# An antibody Fv against the RQC P-site tRNA stabilizing factor

A lysine flanked by a tyrosine and a proline marks this site, on a strand near the C terminus of the bacterial RQC P-site tRNA stabilizing factor. The binder is an antibody Fv with a heavy chain (HC) and a light chain (LC).

Target sequence: MRLDKYLKVSRIIKRRTIANELCDAKHVSVNGKVQRASYDVKEGDVIEIRMGERIIKVQVLNVLEHATKVNANEMYKPL

Starting design: VH: EVKLLESGGGLVQPGGSQKLSCAASGFTFSKYTMSWVRQAPGKGLEWIGEIYPKNGQTNYTPSLKDKFIISRDNAKNTLYLQMSKVRSEDTALYYCARVLGHGPAYWGQGTTLTVSS VL: DIVMTQAAFSNPVTLGTSASISCRSSKSLVFTEDNTLLYWYLQKPGQSPQLLIYQASNRFSGVPDRFSSSGSGTDFTLRISRVEAEDVGVYYCAQFLQAPYTFGGGTKLEIK

A model of the two together, with the target as the first chain:
Amino acid sequence: MRLDKYLKVSRIIKRRTIANELCDAKHVSVNGKVQRASYDVKEGDVIEIRMGERIIKVQVLNVLEHATKVNANEMYKPL
Amino acid sequence: EVKLLESGGGLVQPGGSQKLSCAASGFTFSKYTMSWVRQAPGKGLEWIGEIYPKNGQTNYTPSLKDKFIISRDNAKNTLYLQMSKVRSEDTALYYCARVLGHGPAYWGQGTTLTVSS
Amino acid sequence: DIVMTQAAFSNPVTLGTSASISCRSSKSLVFTEDNTLLYWYLQKPGQSPQLLIYQASNRFSGVPDRFSSSGSGTDFTLRISRVEAEDVGVYYCAQFLQAPYTFGGGTKLEIK
């Protein structure tokens, strides 16, 4: 699954366009490396997102094509 | 209805080992994160750790990581807590819980471990 | 570690009136714009804990609407309108943002 789609489906980032823009601005890294919106997310990946002064860090637990609010929480682990 | 029943508590000597069990029913056990939380007599709640439904990944309170092992048997709908090198400070009521979002939601009645010399 | 701080006792309340229980975290519990990882539990005398509020504002299934929670990223209040005798017990706040996950020390609700 594309990184921008993963961030939207998991509800970590509310809008996919914002997730894409964050990737393009080099604010998203996976396993310590800056990644494009097209990066293929894998279970166990550590994703870090810089949102101004706030940093969101997660470990990927599951990749779901579609998620409810409840299932979205199960896609990742806050770090 | 979600039901969680802990067992395997009792009296253990310092330095000993014990394995606690939690029998789960009323839900698809293999789909949910499960957790252990303990409560020492007259004290508050202390999170021990959790085990995720996929790949059996675990997360622990760091100070307990070398002493406690959380496992699950999805075929038996059972969560386990293997404890080693127990000390008097491990005396507590041990709760099994099913996680909602990122924290415990459904709790068992607990099983008591007493560590006594 | 994130420290969760609660007073050990609430001000005693009269049945049918409102109570408030405060909780403070040593670090912001905001995970995302729409998700703050604060939980509230009630432990009634002789019982296991029960979930009241999850992710700062969501009432758990079966919890009466007289329970609500408000707060910012570090300061949280559980409100109980129309307090009933069955509400007696110890109220814990907890954070699930960063391991080790931590509970507050608990606040005992007392009835006059």

All structures and changes in binding here are computational predictions, not observations. Numbering runs sequentially along each chain rather than by an antibody scheme, and residues without an HC or LC label belong to the target.

At the start, target Lys77 forms a salt bridge with HC Glu50 and lies against HC Tyr52 and LC Tyr101. Its neighbours, Tyr76 and Pro78, meet both HC His102 and LC Phe31. Two more salt bridges join HC Lys54 to target Glu43 and LC Asp34 to target Lys14. Each mutant is made from the best design so far, the working design, and compared with it.

## The light-chain loops

Following LC T32Y/Y101L, the complex is predicted to be less stable. In CDR-L1, the threonine touches only Ile12, while the tyrosine also reaches Ile13, Met51 and Ile56. In CDR-L3, however, leucine gives up most of the ring's contact with Lys77. That loss may outweigh the gains here and elsewhere, though the two replacements are not separated.

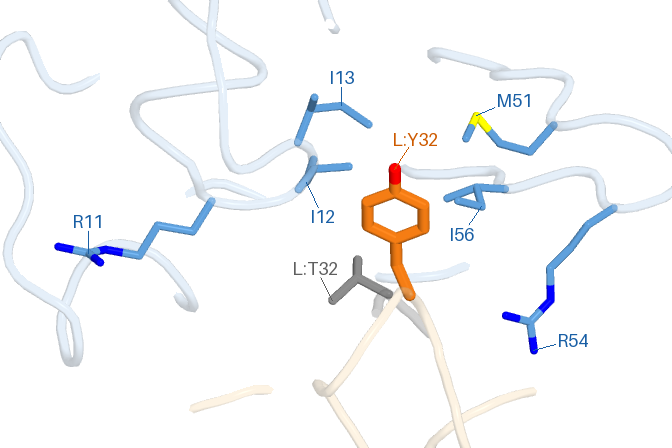
LC T32Y, with the old side chain gray, the new one orange and target residues blue, including Ile12, Ile13, Met51 and Ile56. Only one of the repeated predictions is pictured each time, with dashes for its possible hydrogen bonds; the discussion ignores those that don't recur across predictions.

The model suggests that LC D34R/L97D lowers affinity. Arginine puts a positive charge beside Lys14, where the aspartate made a salt bridge. LC position 97 only grazes Pro78 and Leu79 with either side chain, so turning attraction into repulsion is the likelier cause.

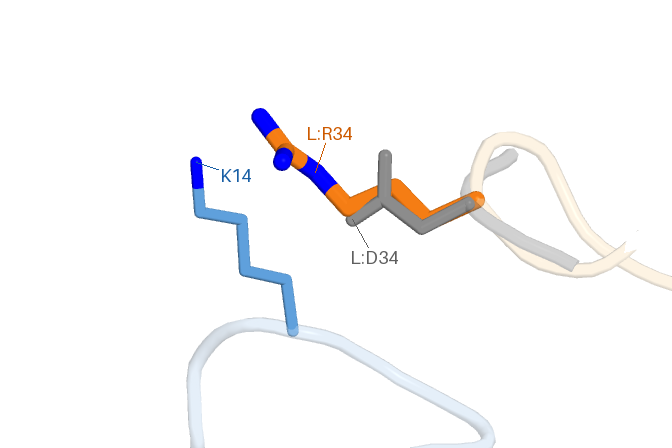
LC D34R beside target Lys14.

With LC F31V/Y101Q, the binder likely ranks below the working design. The phenylalanine spans a hydrophobic patch of Ile56, Val58, Tyr76 and Pro78, whereas valine offers just a backbone hydrogen bond to Arg54. Glutamine meanwhile loses the tyrosine's packing against Lys77. New hydrogen bonds from HC His102 and LC Val30 apparently cannot make up for two missing rings.

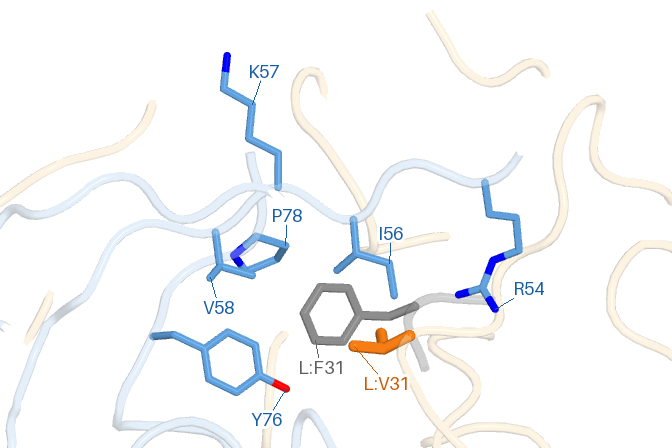
LC F31V with target Arg54, Ile56, Val58, Tyr76 and Pro78.

## CDR-H2 and target Glu43

The binder bearing HC N55Y is predicted to perform like the working design. Both asparagine and tyrosine hydrogen-bond to Glu43, and the ring also rests against it. Extra packing on this charged loop residue seems to be worth little, and the asparagine stays.

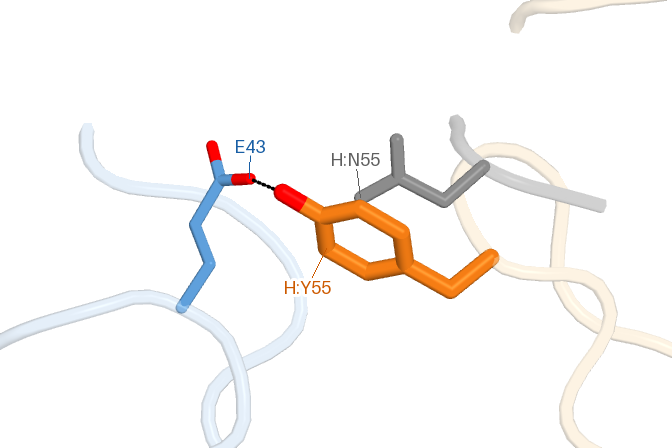
HC N55Y beside target Glu43.

When it comes to HC K54L/L100F, computed binding stays about where it was. Leucine still lies against Glu43 but loses the lysine's salt bridge and its hydrogen bond to Asn62. In CDR-H3, phenylalanine turns a glancing contact with Val70 into proper packing. The effects may cancel, or both may be small. Neither replacement is kept.

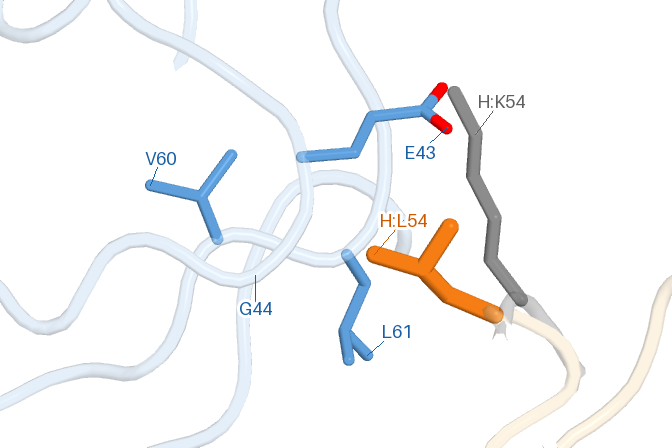
HC K54L near target Glu43 and Leu61, with the old binder laid onto the new pose.

## Around target Tyr76, Lys77 and Pro78

Relative to the working design, LC F31Y/Y101Q makes a far poorer predicted binder. The original rings cover the hydrophobic patch and Lys77, but the mutant cannot be placed reliably on the target, so there are no new contacts to interpret. Making both positions more polar plausibly disturbs their packing.

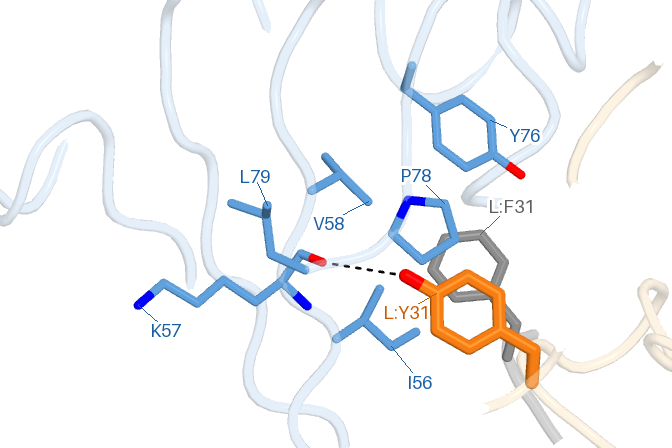
LC F31Y with target Ile56, Val58, Tyr76 and Pro78.

Following HC H102K, the modelled complex is far less stable. The CDR-H3 histidine fits against Asn73, Tyr76 and Pro78, and with lysine no dependable binding arrangement emerges. This single replacement accounts for the loss. A compact, flat ring presumably suits the surface better than a flexible, charged chain.

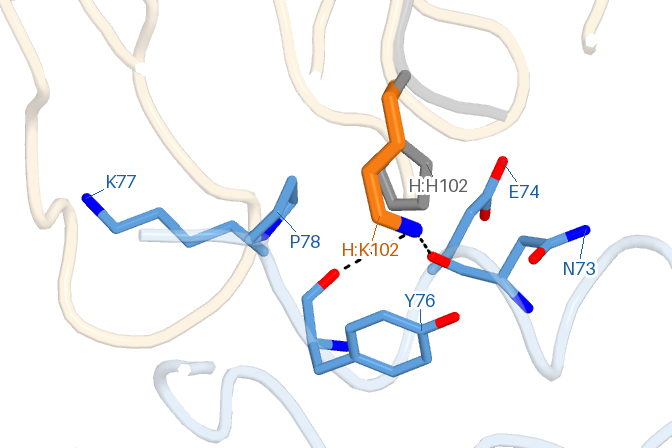
HC H102K with target Asn73, Tyr76, Lys77 and Pro78.

The model suggests that HC K54H with LC F96Y leaves affinity about unchanged, and the pair is set aside. Histidine stays against Glu43 without the salt bridge or the bond to Asn62. LC position 96 loses a faint contact with Pro78, and the LC Val30 backbone gains a hydrogen bond to Arg54. Again, the charge on HC Lys54 looks dispensable.

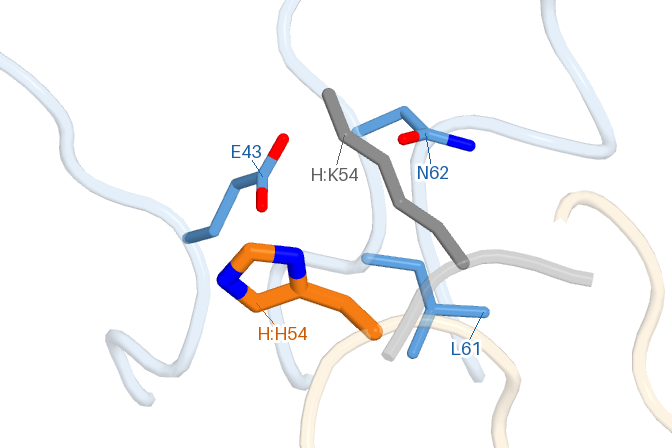
HC K54H with target Glu43, Leu61 and Asn62.

With LC F31Y alone, the binder is expected to rank below the working design. Its placement is uncertain, but the only chemical difference is a hydroxyl, which may be crowded or lack a polar partner in the patch that phenylalanine covers. The loss is smaller than with LC F31Y/Y101Q, suggesting that the glutamine does additional harm there.

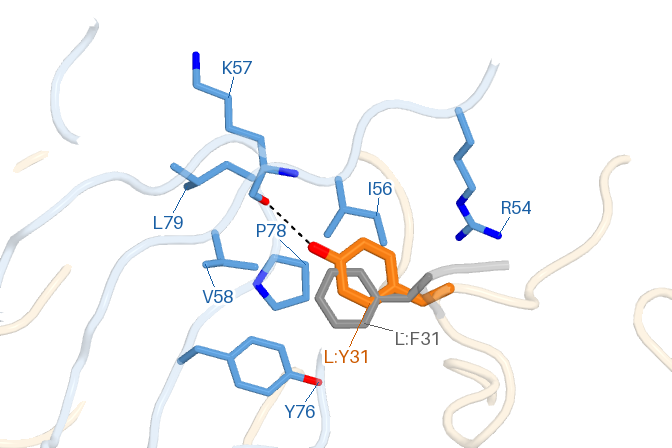
LC F31Y with target Arg54, Ile56, Val58, Tyr76 and Pro78.

The binder bearing HC T33F is predicted to outperform the working design. This CDR-H1 threonine has no persistent target contact, whereas phenylalanine reaches Leu61 and Lys77. The ring probably fills unused space against the leucine and the hydrocarbon stem of the lysine. HC Tyr52 trades its Lys77 contact for a hydrogen bond to Gln59, and HC Lys54 stops packing against Glu43. This mutant becomes the working design.

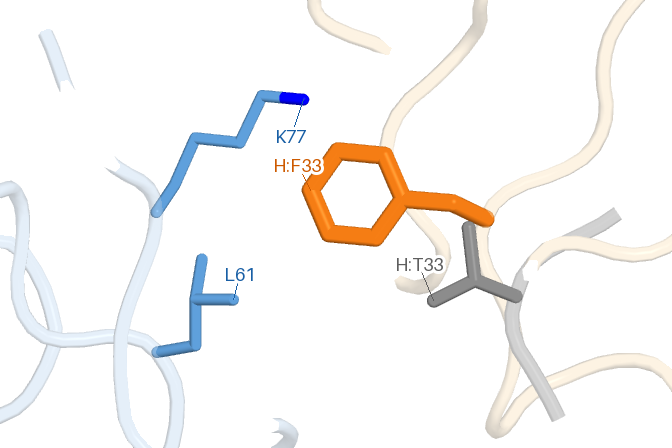
HC T33F with target Leu61 and Lys77.

## CDR-L1 and the other loops

As for LC E33D, modelled binding stays much the same. Glutamate only brushes Lys14 and Arg54, while the shorter aspartate makes a salt bridge with Arg54. An ion pair can cost about as much in lost hydration as it returns, which may apply here. The glutamate is retained.

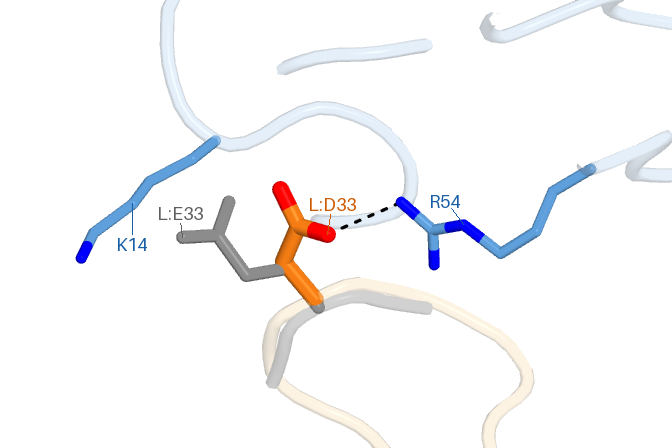
LC E33D with target Lys14 and Arg54.

Relative to the working design, HC P104V with LC N35L gives a better predicted binder, and both replacements carry forward. Leucine surrenders the asparagine's hydrogen bond to Tyr76 and only skims that residue and Asn73. HC position 104 has no lasting target contact before or after, but the HC Gly101 backbone gains a hydrogen bond to Glu74. Removing the proline may let CDR-H3 settle differently, although neither replacement can be credited alone.

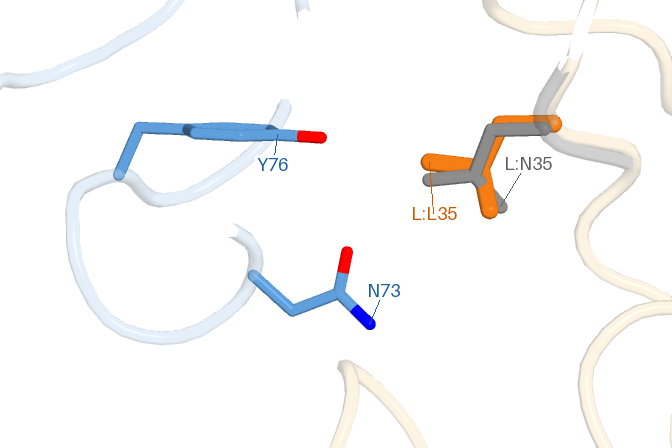
LC N35L with target Asn73 and Tyr76.

Following HC F33W with LC L37F, the complex is computed to be far less stable. Both larger side chains keep the old partners: Leu61 and Lys77 for HC position 33, and Pro78 for LC position 37. Hydrogen bonds appear to Arg54 and Lys69, while those from HC Gly101 to Glu74 and LC Tyr101 to Lys77 disappear. The rearrangement suggests too much bulk at one or both positions.

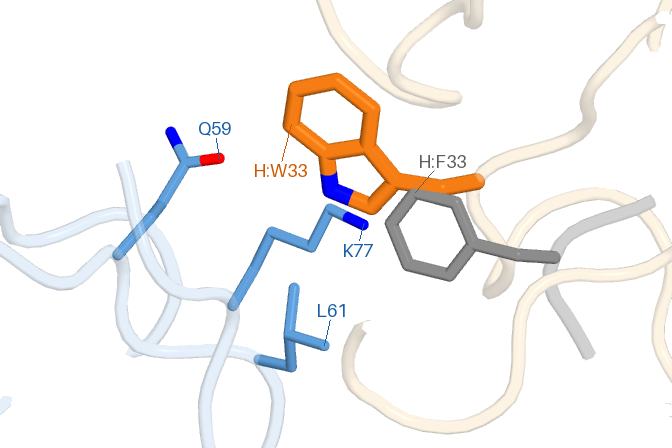
HC F33W with target Gln59, Leu61 and Lys77.

The model suggests that HC L100Q with LC V30A raises affinity, so both join the working design. The old leucine and valine make marginal contacts with Glu74 and Arg54 respectively, and neither new residue engages the target consistently. The HC Gly101 hydrogen bond to Glu74 is lost too. The contacts do not explain this gain.

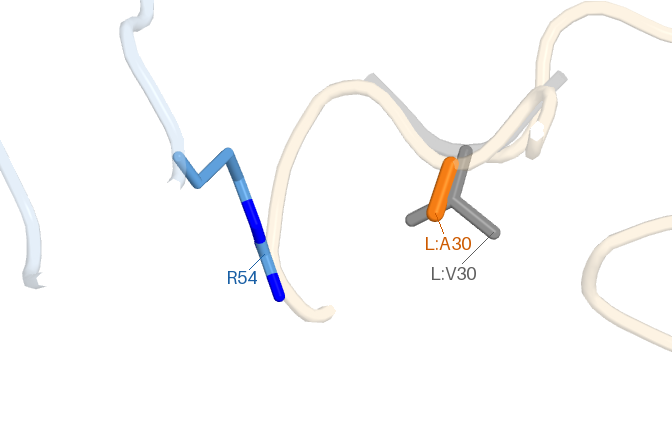
LC V30A near target Arg54.

With HC Q57H and LC D34Q, the binder likely ranks alongside the working design, which stays unchanged. Histidine drops a slight CDR-H2 contact with Gln59, and the new glutamine hardly meets Lys14, the aspartate's salt-bridge partner. Set beside LC D34R, this suggests that a neutral residue is tolerated better than a positive one, though both mutants carry a second replacement.

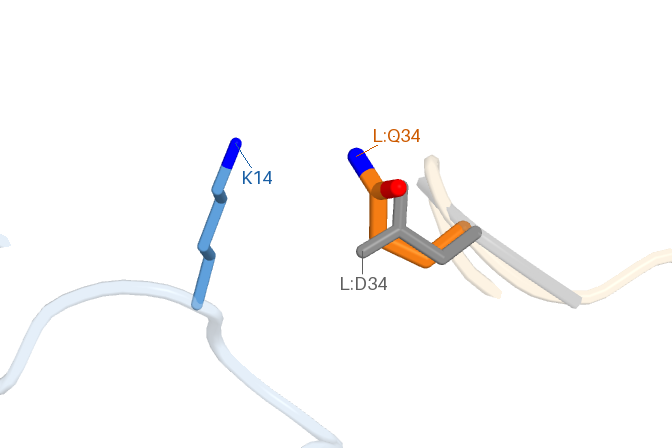
LC D34Q beside target Lys14.

The binder bearing LC Q98K performs like the working design in the model. Neither side chain holds a contact with the target from this CDR-L3 position, so the added charge probably has little to act on. It is not kept.

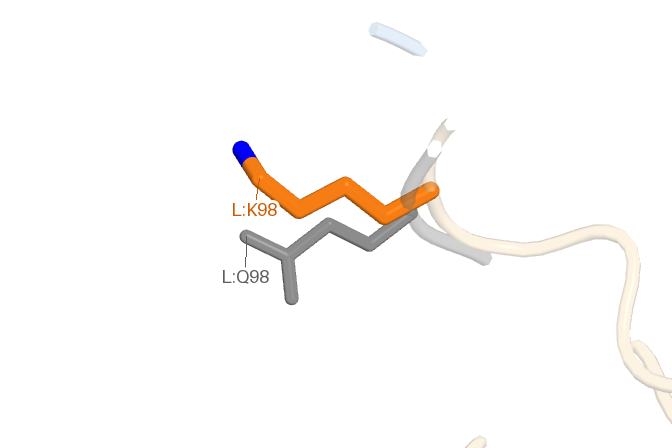
LC Q98K, with no target residue close enough to be drawn.

When it comes to HC G101L, predicted binding is about the same. Glycine lightly touches Asn73 and Glu74, and leucine just as lightly touches Val70 and Asn73. HC His102 and LC Gln55 gain hydrogen bonds to Asn73 without evident net benefit, and the glycine stays.

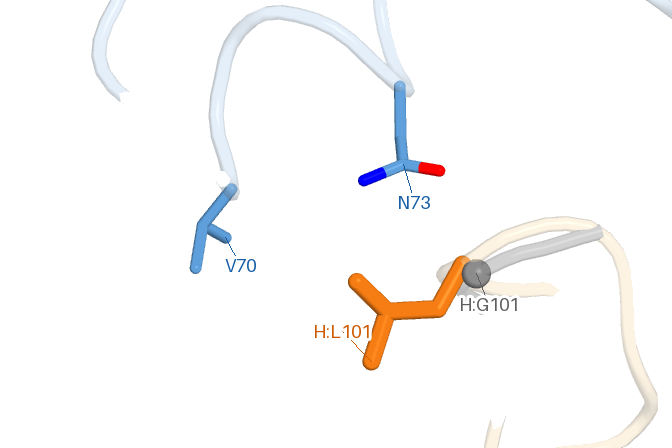
HC G101L with target Val70 and Asn73.

Relative to the working design, LC F31L/L35Y makes a poorer predicted binder. Leucine at LC position 31 holds Tyr76 and Pro78 but no longer reaches Ile56 and Val58. The new tyrosine lies against Asn73, and HC His102 gains a hydrogen bond to the Tyr76 backbone. These gains seem insufficient to offset leaving part of the hydrophobic patch uncovered.

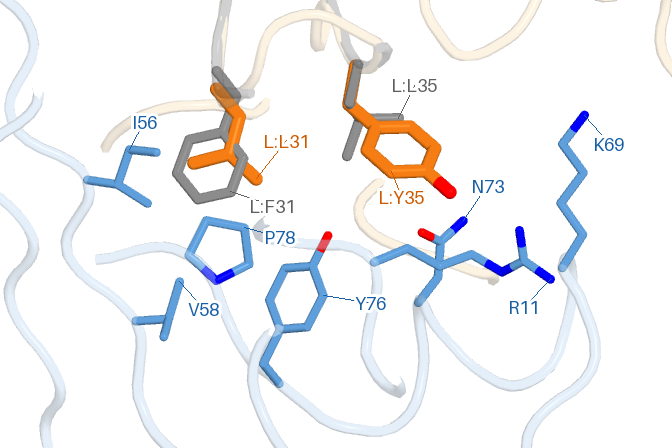
LC F31L/L35Y with target Ile56, Val58, Asn73, Tyr76 and Pro78.

## The whole interface

The best design carries HC T33F/L100Q/P104V and LC V30A/N35L. It is predicted to bind far better than the starting design, and its interface is modelled with confidence.

Final design: VH: EVKLLESGGGLVQPGGSQKLSCAASGFTFSKYFMSWVRQAPGKGLEWIGEIYPKNGQTNYTPSLKDKFIISRDNAKNTLYLQMSKVRSEDTALYYCARVQGHGVAYWGQGTTLTVSS VL: DIVMTQAAFSNPVTLGTSASISCRSSKSLAFTEDLTLLYWYLQKPGQSPQLLIYQASNRFSGVPDRFSSSGSGTDFTLRISRVEAEDVGVYYCAQFLQAPYTFGGGTKLEIK

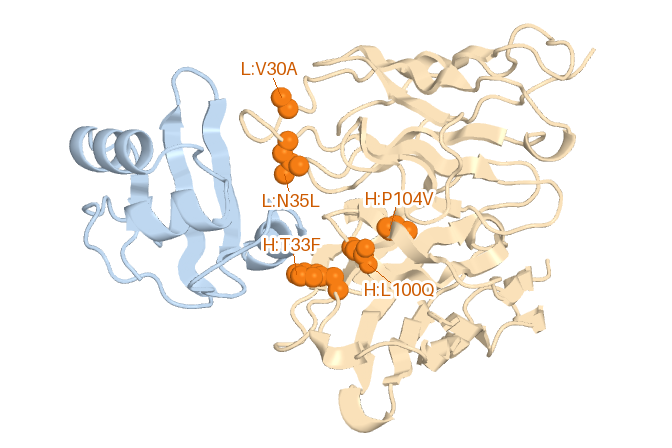
The final complex, with the target pale blue, the binder pale orange and side chains that differ from the start as orange spheres.

The predictions favor well-fitted rings around target Tyr76, Lys77 and Pro78. LC Phe31 bridges from that strand to Ile56 and Val58, HC His102 covers Asn73, Tyr76 and Pro78, and HC Phe33 adds packing against Leu61 and Lys77. Target Lys77 also takes a salt bridge from HC Glu50 and a hydrogen bond from LC Tyr101, while LC Leu37 rests on Pro78 and HC Tyr52 on Gln59 and Leu61. HC Glu50 and HC Tyr52 are never varied, so their importance is inferred from contacts alone.

The salt bridges to Glu43 and Lys14 appear more negotiable, and extra contacts do not by themselves improve predicted binding. The model also favors two pairs that scarcely touch the target, HC Val104 with LC Leu35 and HC Gln100 with LC Ala30, so positions just outside the contact surface deserve attention.

The clearest things to avoid are lysine at HC position 102 and tyrosine at LC position 31. On the less direct evidence of paired replacements, the predictions also disfavor a smaller aliphatic residue at LC position 31, loss of LC Tyr101, a positive charge facing Lys14, and enlarging HC Phe33 and LC Leu37 together.